Client: One helical leucine sits at the hub of this site, on a ribbon-helix-helix domain-containing protein from Alphaproteobacteria. The binder is an antibody Fv.

The target sequence is: MNVKRSLSLAGHRTSLALEPEFWTAAESLAGQRGQSLAAFVLDIDRTRGARNLASAVRVAVLADLTAPQRAVSSS

The starting design is: VH: QVQLVQSGAEVKKPGSSVKVSCKASGGSLSDHAVIWVRQAPGQGLEWMGRIVPIIGLTNYAQKFQGRVTITADKSTTTAYMELSSLRSEDTAVYYCARAGNLNSSSGGGDWGQGTLVTVSS VL: DIQMTQSPSTLSASVGDRVTITCRASQSIYSNLAWYQQKPGKAPKLLIYKASTLQSGVPSRFSGSGSGTEFTLTISSLQPDDFATYYCQQSYTPVGTFGQGTKLEIK

Structure prediction before any mutation:
């Protein structure tokens, strides 16, 4: 079931609803990049084009989790 | 600090299956990938598979595709590896390891103690 | 799956020696390479990740270098505790791969 959260994206408040698993993944991936959750979502918002923001975030999370690694720091 | 505690040694007949457990003590597996690795006697390390526990996403080495199933119980701190259609060459110590982040395929710094699986007739 | 090839397979050395172990990837893995030490009957121990970052608690005589397809592990002054088998592992793809190992033996 979706969980709604409010984020400040480039100075504008945006409401976003995602499943809990996607919030956990987004927070983890943002942390890996040294970003706040809002900054992570903002990057996606800027590149999504016409795609719905929730859909764009879910797709970005899926792409990140399945892609080869490049600059991600981890042991 | 997390500790990974694996289930005990098993002796299996050819053609059967084995399911090895890996329990995180003092933590959760939900925010770290879990990697399974085996080592046959006198041989090197062999990467078998990875699970991203929060979504159940798995990836398997081509050699094990179709025979290995990795799962995680999201209500507990335990991951499982099941290897089917066992052969004598599957005799090995099986390790679980916790990666440093959600989706790494690296074994990382946290390893279980290993589980010896012996396949003999 | 990406193939990882280590050389040499076996290395004989004395306490105090400088030793170098090489790992090659079948395609660029950038810096997604870890080194492990394993002693008989024990789980592998992480030494180095991201090609050159020393894991906490690992002695500074261990160092790693390289990127792309060729990587090295160097032990600057071998100690008795360092006789073991060493493995590299790529984590560039969601399917990881170990090298075949290098056994470091005394003399």
């Amino acid at each position: 079931m979706n969980v709604k959260r409010s984020l400040s994206l480039a100075g504008h408040r945006t409401s976003l609803a995602l499943e809990p698993e996607f919030w956990t993944a987004a927070e983890s991936l943002a942390g890996q990049r040294g970003q706040s959750l809002a900054a992570f979502v903002l990057d996606i918002d800027r590149t999504r084009g016409a795609r719905n923001l929730a859909s764009a975030v879910r797709v970005a999370v899926l792409a990140d989790l399945t892609a080869p690694q490049r600059a991600v720091s981890s042991s | 600090q997390v500790q990974l505690v694996q289930s005990g040694a098993e002796v299996k007949k050819p053609g059967s299956s084995v399911k090895v457990s890996c329990k995180a003590s003092g933590g959760s597996l939900s925010d770290h990938a879990v990697i399974w690795v085996r080592q046959a006697p006198g041989q090197g390390l062999e990467w078998m598979g990875r699970i991203v526990p929060i979504i159940g996403l798995t990836n398997y080495a081509q050699k094990f595709q179709g025979r290995v199933t990795i799962t995680a119980d999201k209500s507990t701190t335990t991951a499982y590896m099941e290897l089917s259609s066992l052969r004598s060459e599957d005799t090995a110590v099986y390790y679980c390891a916790r990666a440093g982040n959600l989706n790494s395929s690296s074994g990382g710094g946290d390893w279980g103690q290993g589980t010896l699986v012996t396949v003999s007739s | 799956d990406i193939q990882m090839t280590q050389s040499p397979s076996t290395l004989s050395a004395s306490v105090g020696d400088r030793v170098t172990i090489t790992c090659r990837a079948s395609q660029s893995i950038y810096s997604n390479l870890a080194w492990y030490q394993q002693k008989p009957g024990k789980a592998p121990k992480l030494l180095i990740y991201k090609a050159s970052t020393l894991q906490s608690g690992v002695p500074s005589r261990f160092s790693g270098s390289g990127s792309g397809t060729e990587f090295t592990l160097t032990i600057s002054s071998l100690q008795p505790d360092d006789f073991a088998t060493y493995y590299c592992q790529q984590s560039y793809t969601p399917v990881g791969t170990f090298g075949q190992g290098t056994k470091l033996e005394i003399k």

Consultant: Every structure and change in binding here is predicted, not measured. Numbering runs sequentially along each chain; binder residues carry VH or VL, and unprefixed residues are the target's. That leucine is Leu65. The VH loops cover it and the helix bearing Ala25 and Gln32, while VL follows the tail from Ala67 onward. Each design builds on the best so far, the reference.

Client: VH p.Ile55Leu and VH p.Leu57Ile alter CDR-H2, where both old residues touch Leu65 and the latter also Thr66. What is the predicted consequence?

Consultant: Improvement, so both swaps carry forward. VH Leu55 reaches Phe22, and VH Ile57 stays on Leu65. Hydrogen bonds appear from VH Arg50 to the Leu65 backbone and from VH Asn103 to Asp64. Moving the side-chain branches probably suits this hydrophobic surface.

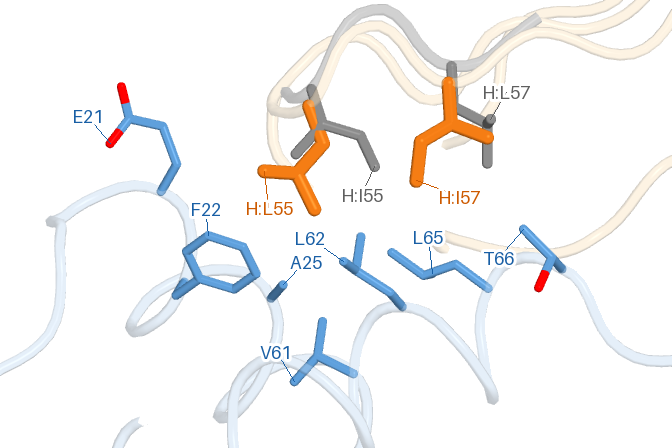
VH p.Ile55Leu and VH p.Leu57Ile, old side chains gray and new orange, with target Phe22, Leu65 and Thr66 in blue. The close-ups each come from a single predicted structure, whose polar contacts are dashed; the text follows the consensus of the predictions, so the two can differ.

Client: Next come VH p.Ile57Leu, VH p.Gly108Glu and VL p.Asn32Arg. The isoleucine touches Leu65, the glycine has no steady partner, and the asparagine bonds to the Gln69 backbone. Can this design out-bind the reference?

Consultant: No, it is predicted to fall far short. No reliable pose emerges, so contacts cannot identify the cause.

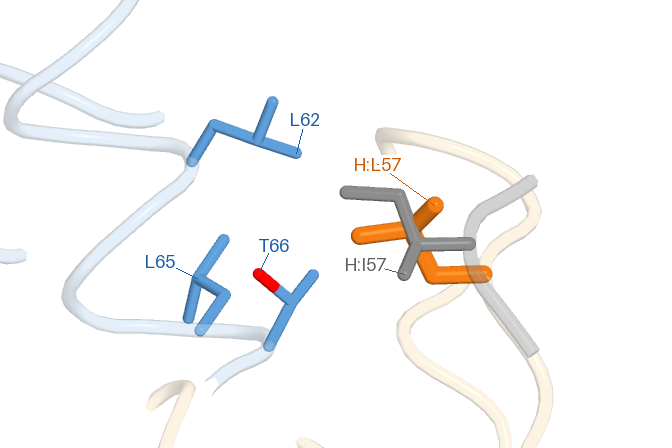
VH p.Ile57Leu beside Leu62, Leu65 and Thr66.

Client: In CDR-H3, VH Asn103 hydrogen-bonds to Gln32 and Asp64 and rests against Leu65. Would VH p.Asn103Val strengthen the grip?

Consultant: No, the modelled grip weakens greatly, with no dependable placement. Valine's side chain cannot form hydrogen bonds, and its branch near the backbone may also fit poorly.

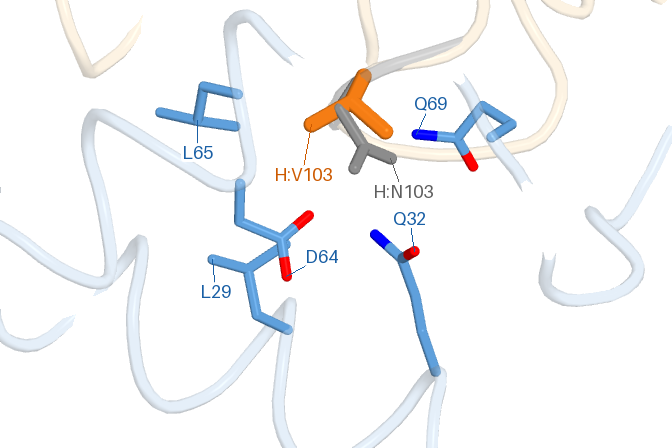
VH p.Asn103Val laid onto the reference pose, near Gln32, Asp64 and Leu65.

Client: VH Ile54, in CDR-H2, lies against Thr24 and Ala25. Does VH p.Ile54Val favour binding or disfavour it?

Consultant: Favours it, by prediction, and valine joins the reference. It touches Glu21 and Thr24, while the VH Asn103 backbone gains a bond to Gln69 and VL Asn32 loses its packing there. A smaller side chain may let the loop settle better against the helix.

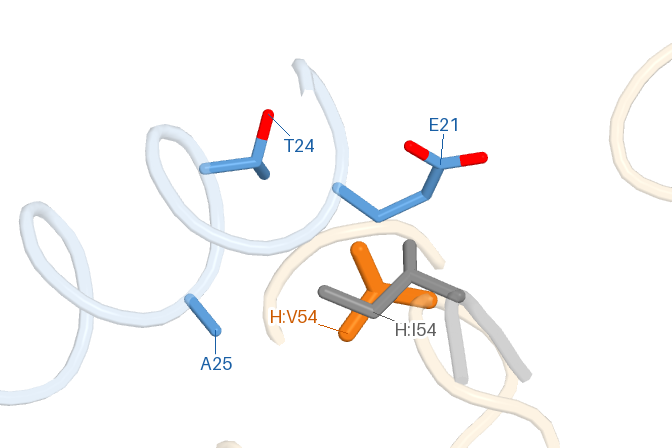
VH p.Ile54Val with Glu21, Thr24 and Ala25.

Client: VH p.Ser30Tyr replaces a serine grazing Thr24, and VL p.Tyr30Glu a tyrosine without steady contact. Briefly, what is the expected effect?

Consultant: Expected to diminish binding sharply, leaving no trustworthy pose. The sparse contacts of these CDR1 positions do not explain it.

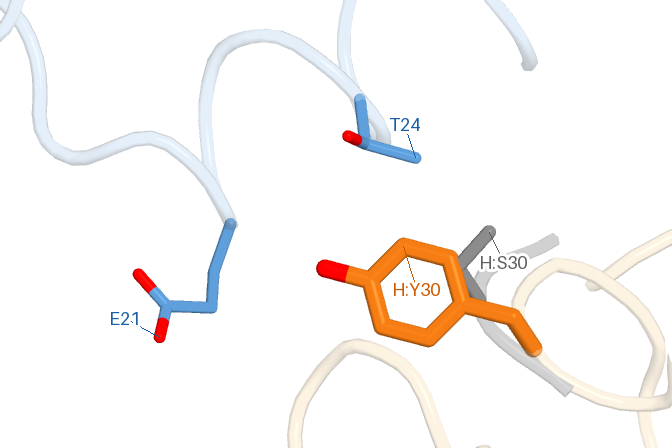
VH p.Ser30Tyr near Glu21 and Thr24.

Client: VH p.Asn103Thr changes the asparagine that bonds to Gln32, Asp64 and, through its backbone, Gln69. Tighter, looser or the same?

Consultant: Much looser in the prediction, with no settled pose. Threonine is polar but shorter and branched, so in these surroundings it may fail to bridge Gln32 and Asp64.

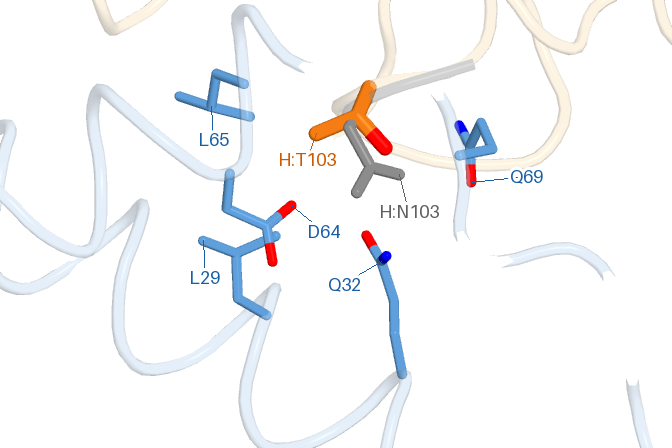
VH p.Asn103Thr laid onto the reference pose, near Gln32, Asp64 and Gln69.

Client: Now VH p.Asn103Thr comes with VH p.Ala99Ser and VL p.Asn32Tyr. The alanine has no steady contact, and VL Asn32 only brushes Gln69. What is the consequence?

Consultant: Decline, predicted to be steep, with an uncertain pose. Threonine alone does similar harm, so this says little about its companions.

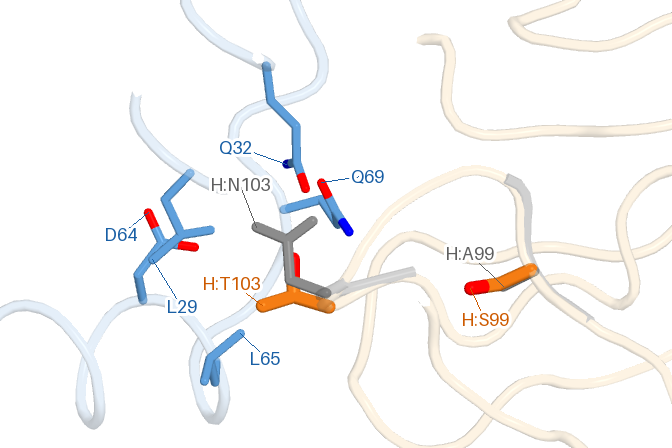
VH p.Asn103Thr and VH p.Ala99Ser laid onto the reference pose, with Gln32 and Asp64.

Client: Take VH p.Asp31Lys, VH p.Ser104Met and VL p.Asn32Tyr. The aspartate skims Ser28, and the other two skim Gln69. Can this design out-bind the reference?

Consultant: Yes, as modelled it can, and all three carry forward. VL Tyr32, in CDR-L1, lies against Gln69 and Arg70 and bonds to the Arg70 backbone. VH Lys31 meets Thr24, while VH Met104 hardly engages. New bonds link VH Ser105 to Gln32 and the VL Ser91 backbone to Gln69, though some Leu65 packing goes. The ring plausibly supports the tail, but its contribution is not isolated.

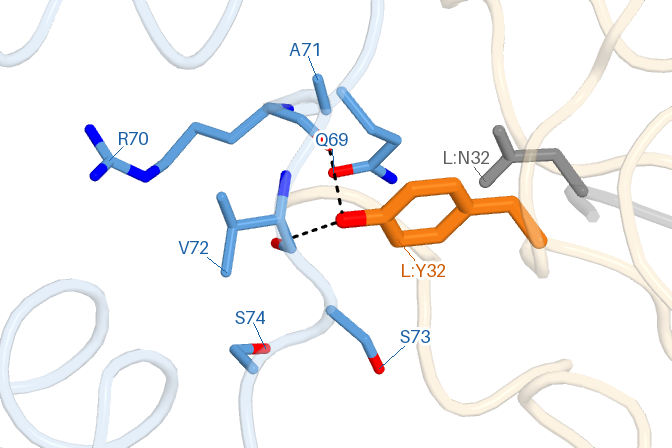
VL p.Asn32Tyr alongside Gln69, Arg70 and Ala71.

Client: VH Asn101 touches Gln32, VL Tyr30 touches Ala71, and VL Lys50 has no steady partner. Would VH p.Asn101Tyr, VL p.Tyr30Lys and VL p.Lys50Ser strengthen the grip?

Consultant: No, the computed grip is far weaker, without a credible pose. A ring might crowd Gln32, or the new lysine repel Arg70, but both are guesses.

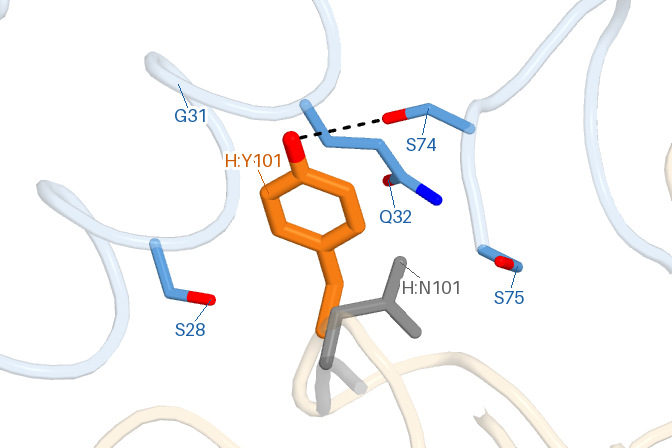
VH p.Asn101Tyr near Ser28, Gly31 and Gln32.

Client: VH Leu55 contacts Glu21 and Phe22, VL Tyr30 contacts Ala71, and VL Tyr32 holds Gln69 and Arg70. Do VH p.Leu55Ile, VL p.Tyr30Asp and VL p.Tyr32Asn favour binding?

Consultant: They strongly disfavour it in the prediction. VH Ile55 adds Ala25, and VL Asp30 and VL Asn32 bond to the tail's backbone. However, the VH Asn103 and VL Ser91 backbones release Gln69, and VH Ser105 releases Gln32. Those losses probably outweigh the gains.

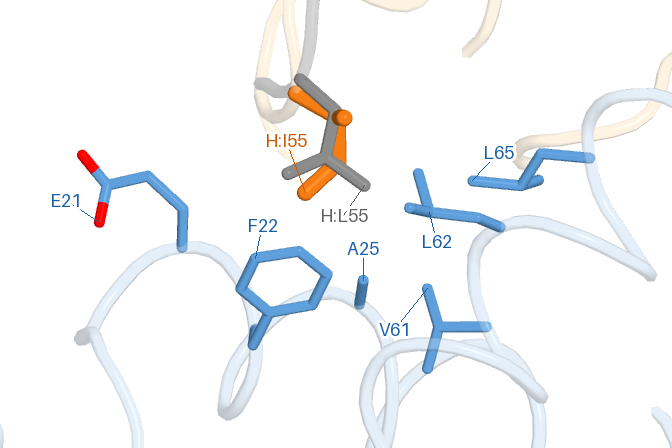
VH p.Leu55Ile among Glu21, Phe22 and Ala25.

Client: VH Val54 touches Glu21 and Thr24, and VH Leu102 nestles among Ala25, Ser28 and Leu65. What should I expect from VH p.Val54Phe with VH p.Leu102Phe?

Consultant: Binding is expected to drop greatly, and no convincing pose remains. The rings are probably too bulky against these helices, though either could be responsible.

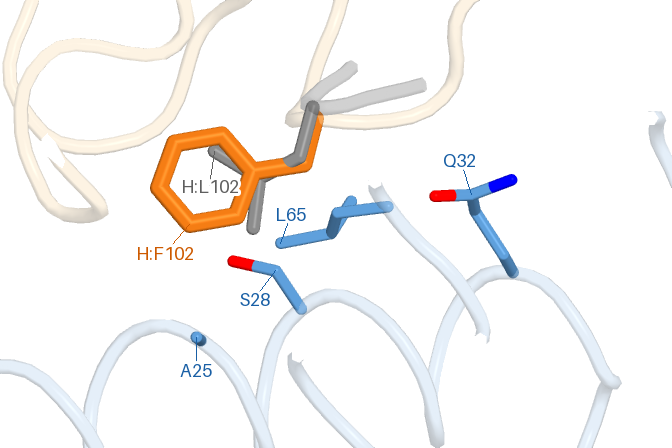
VH p.Leu102Phe laid onto the reference pose, among Ala25, Ser28 and Leu65.

Client: VL p.Tyr30Glu and VL p.Tyr32Ala replace the rings lying along Gln69, Arg70 and Ala71. Your verdict: tighter, looser or the same?

Consultant: Looser, as computed. VL Glu30 forms a salt bridge with Arg70 and bonds to the Ala71 backbone, but VL Ala32 makes no steady contact, and Gln69 again loses its bonds to VH Asn103 and VL Ser91. The charge pair apparently cannot compensate.

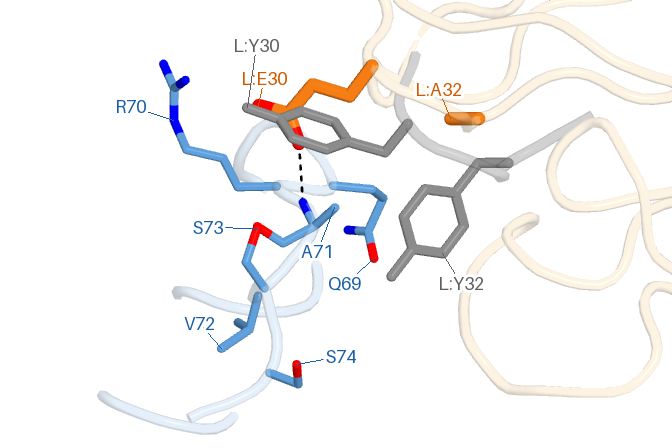
VL p.Tyr30Glu and VL p.Tyr32Ala beside Gln69, Arg70 and Ala71.

Client: VH Arg50 bonds to the Leu65 backbone, and VH Ser105 to Gln32. A verdict on VH p.Arg50Tyr with VH p.Ser105Ala?

Consultant: Decline, and a large one by prediction. Tyrosine keeps the backbone bond, while alanine gives up Gln32 and touches Gln69. VH Leu102 leaves Leu65, VH Ile57 leaves Thr66, and the VH Asn103 backbone releases Gln69, suggesting that the loops shift.

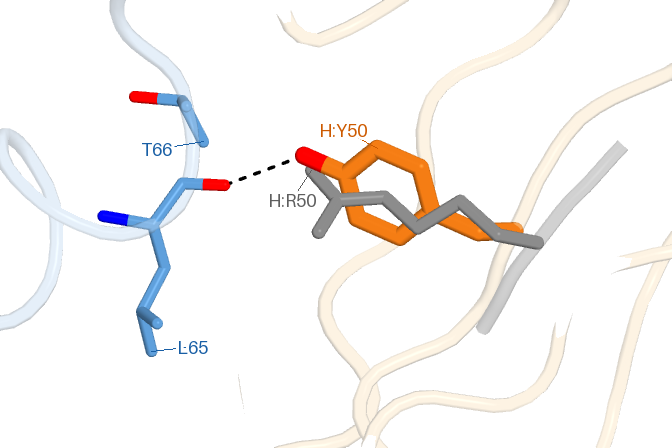
VH p.Arg50Tyr next to Leu65 and Thr66.

Client: VH Ile57 covers Leu65 and Thr66, VL Tyr32 holds Gln69 and Arg70, and VL Tyr92 meets Pro68 and Gln69. Can VH p.Ile57Leu, VL p.Tyr32Lys and VL p.Tyr92Phe beat the reference?

Consultant: No, predicted binding falls far short. VL Phe92 keeps its predecessor's contacts and adds Arg70, but VH Leu57 trades Thr66 for Leu62, and VL Lys32 touches only Gln69. The same Gln69 bonds to VH Asn103 and VL Ser91 vanish, perhaps for want of the VL Tyr32 ring.

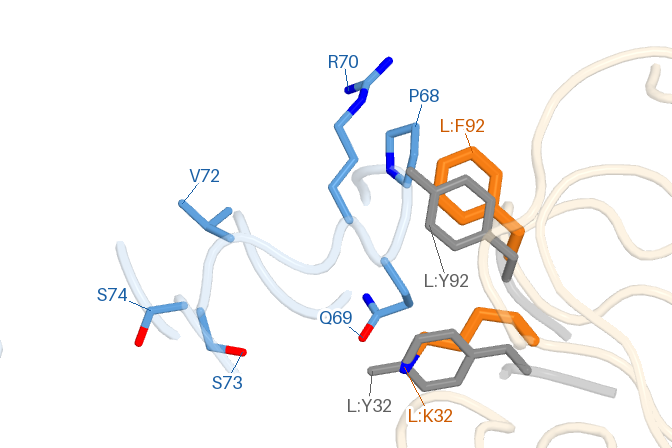
VL p.Tyr92Phe and VL p.Tyr32Lys with Pro68, Gln69 and Arg70.

Client: VH Ser30 grazes Thr24, VH Asn103 bonds to Gln32, Asp64 and Gln69, and the VL Ser91 backbone bonds to Gln69. Would VH p.Ser30Asp, VH p.Asn103Thr and VL p.Ser91Pro strengthen the grip?

Consultant: Yes, modelled binding strengthens, making this the reference. VH Thr103 drops Asp64 but keeps Gln32 and Gln69, and the VH Leu102 backbone replaces VH Ser105 in bonding to Gln32. VH Asp30 stays peripheral. VL Pro91 retains the backbone bond and may stiffen CDR-L3. Given its earlier losses, threonine seems to depend on its surroundings, which now hold Gln69 more extensively.

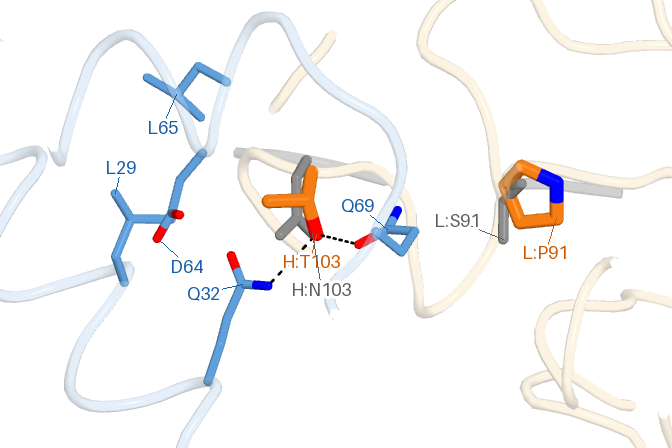
VH p.Asn103Thr and VL p.Ser91Pro near Gln32, Asp64 and Gln69.

Client: VH p.Val54Ile, VH p.Leu55Lys and VH p.Ile57Tyr change the CDR-H2 patch covering Glu21, Phe22, Thr24, Leu65 and Thr66. Is binding favoured or disfavoured?

Consultant: Heavily disfavoured, the prediction says, with no reliable placement. A charge beside Phe22 and a large ring beside Leu65 could each spoil the hydrophobic fit.

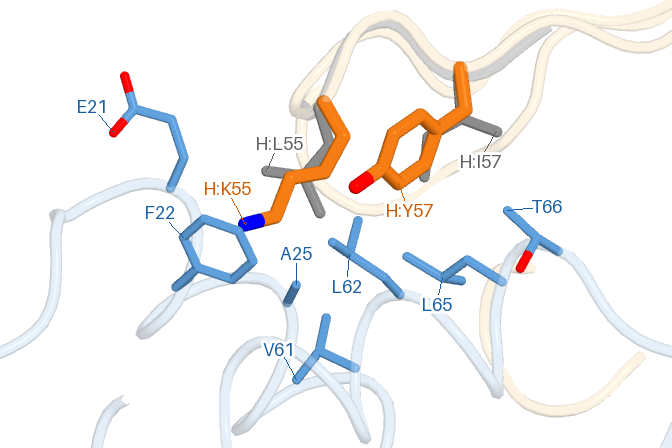
VH p.Leu55Lys and VH p.Ile57Tyr laid onto the reference pose, near Phe22, Leu65 and Thr66.

Client: VH Ile57 touches Leu65 and Thr66, VH Thr103 bridges Gln32 and Gln69, and VL Tyr32 holds Gln69 and Arg70. What is the expected effect of VH p.Ile57Leu, VH p.Thr103Asn and VL p.Tyr32Asn?

Consultant: Expected to diminish binding greatly. VH Asn103 regains Asp64, but VH Leu57 slides from Thr66 to Leu62 and VL Asn32 lets go of Arg70. Since VH Asn103 serves well in earlier references, the other swaps are likelier causes.

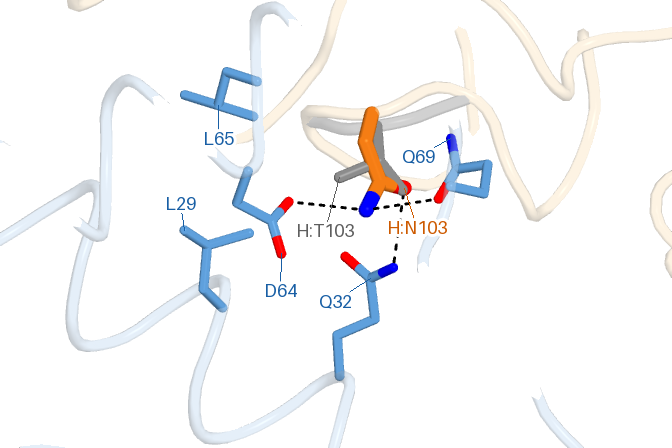
VH p.Thr103Asn with Gln32, Asp64 and Gln69.

Client: Which design is best overall?

Consultant: The one that adds VH p.Ser30Asp, VH p.Asn103Thr and VL p.Ser91Pro, predicted to bind far better than the start. It inherits VH p.Asp31Lys, VH p.Ile54Val, VH p.Ile55Leu, VH p.Leu57Ile, VH p.Ser104Met and VL p.Asn32Tyr.

Its sequence is: VH: QVQLVQSGAEVKKPGSSVKVSCKASGGSLDKHAVIWVRQAPGQGLEWMGRIVPVLGITNYAQKFQGRVTITADKSTTTAYMELSSLRSEDTAVYYCARAGNLTMSSGGGDWGQGTLVTVSS VL: DIQMTQSPSTLSASVGDRVTITCRASQSIYSYLAWYQQKPGKAPKLLIYKASTLQSGVPSRFSGSGSGTEFTLTISSLQPDDFATYYCQQPYTPVGTFGQGTKLEIK

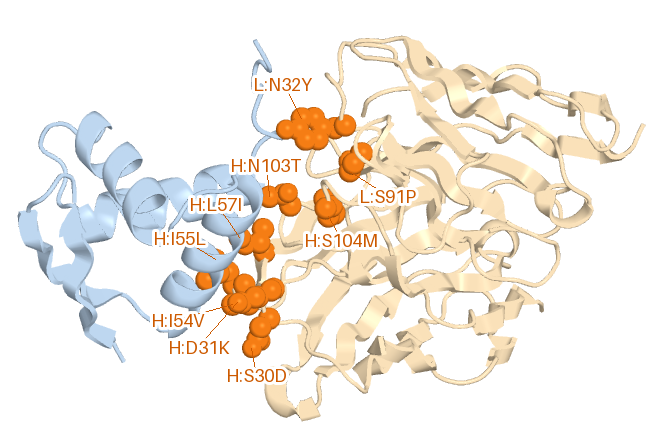
The final complex, target pale blue and binder pale orange, with side chains that differ from the start as orange spheres.

Client: So what does this target want from a binder?

Consultant: On the helices, the predictions favour modest aliphatic side chains: VH Val54 by Thr24, VH Leu55 on Phe22, and VH Ile57 and VH Leu102 around Leu65, whose backbone bonds to VH Arg50. Only the valine's benefit is shown in isolation. They also favour a small polar residue at VH 103 linking Gln32 and Gln69, with threonine succeeding only in the final surroundings. Along the tail, they favour the ring of VL Tyr32 and backbone bonds to Gln69 from VL Pro91 and VL Tyr92.

They argue against bulky rings or lysine in the aliphatic patch, and against valine at VH 103. Every design that restores VH Leu57 or removes VL Tyr32 also loses, though always alongside other swaps. New contacts on the tail do not appear to repay a disturbed network around Gln69.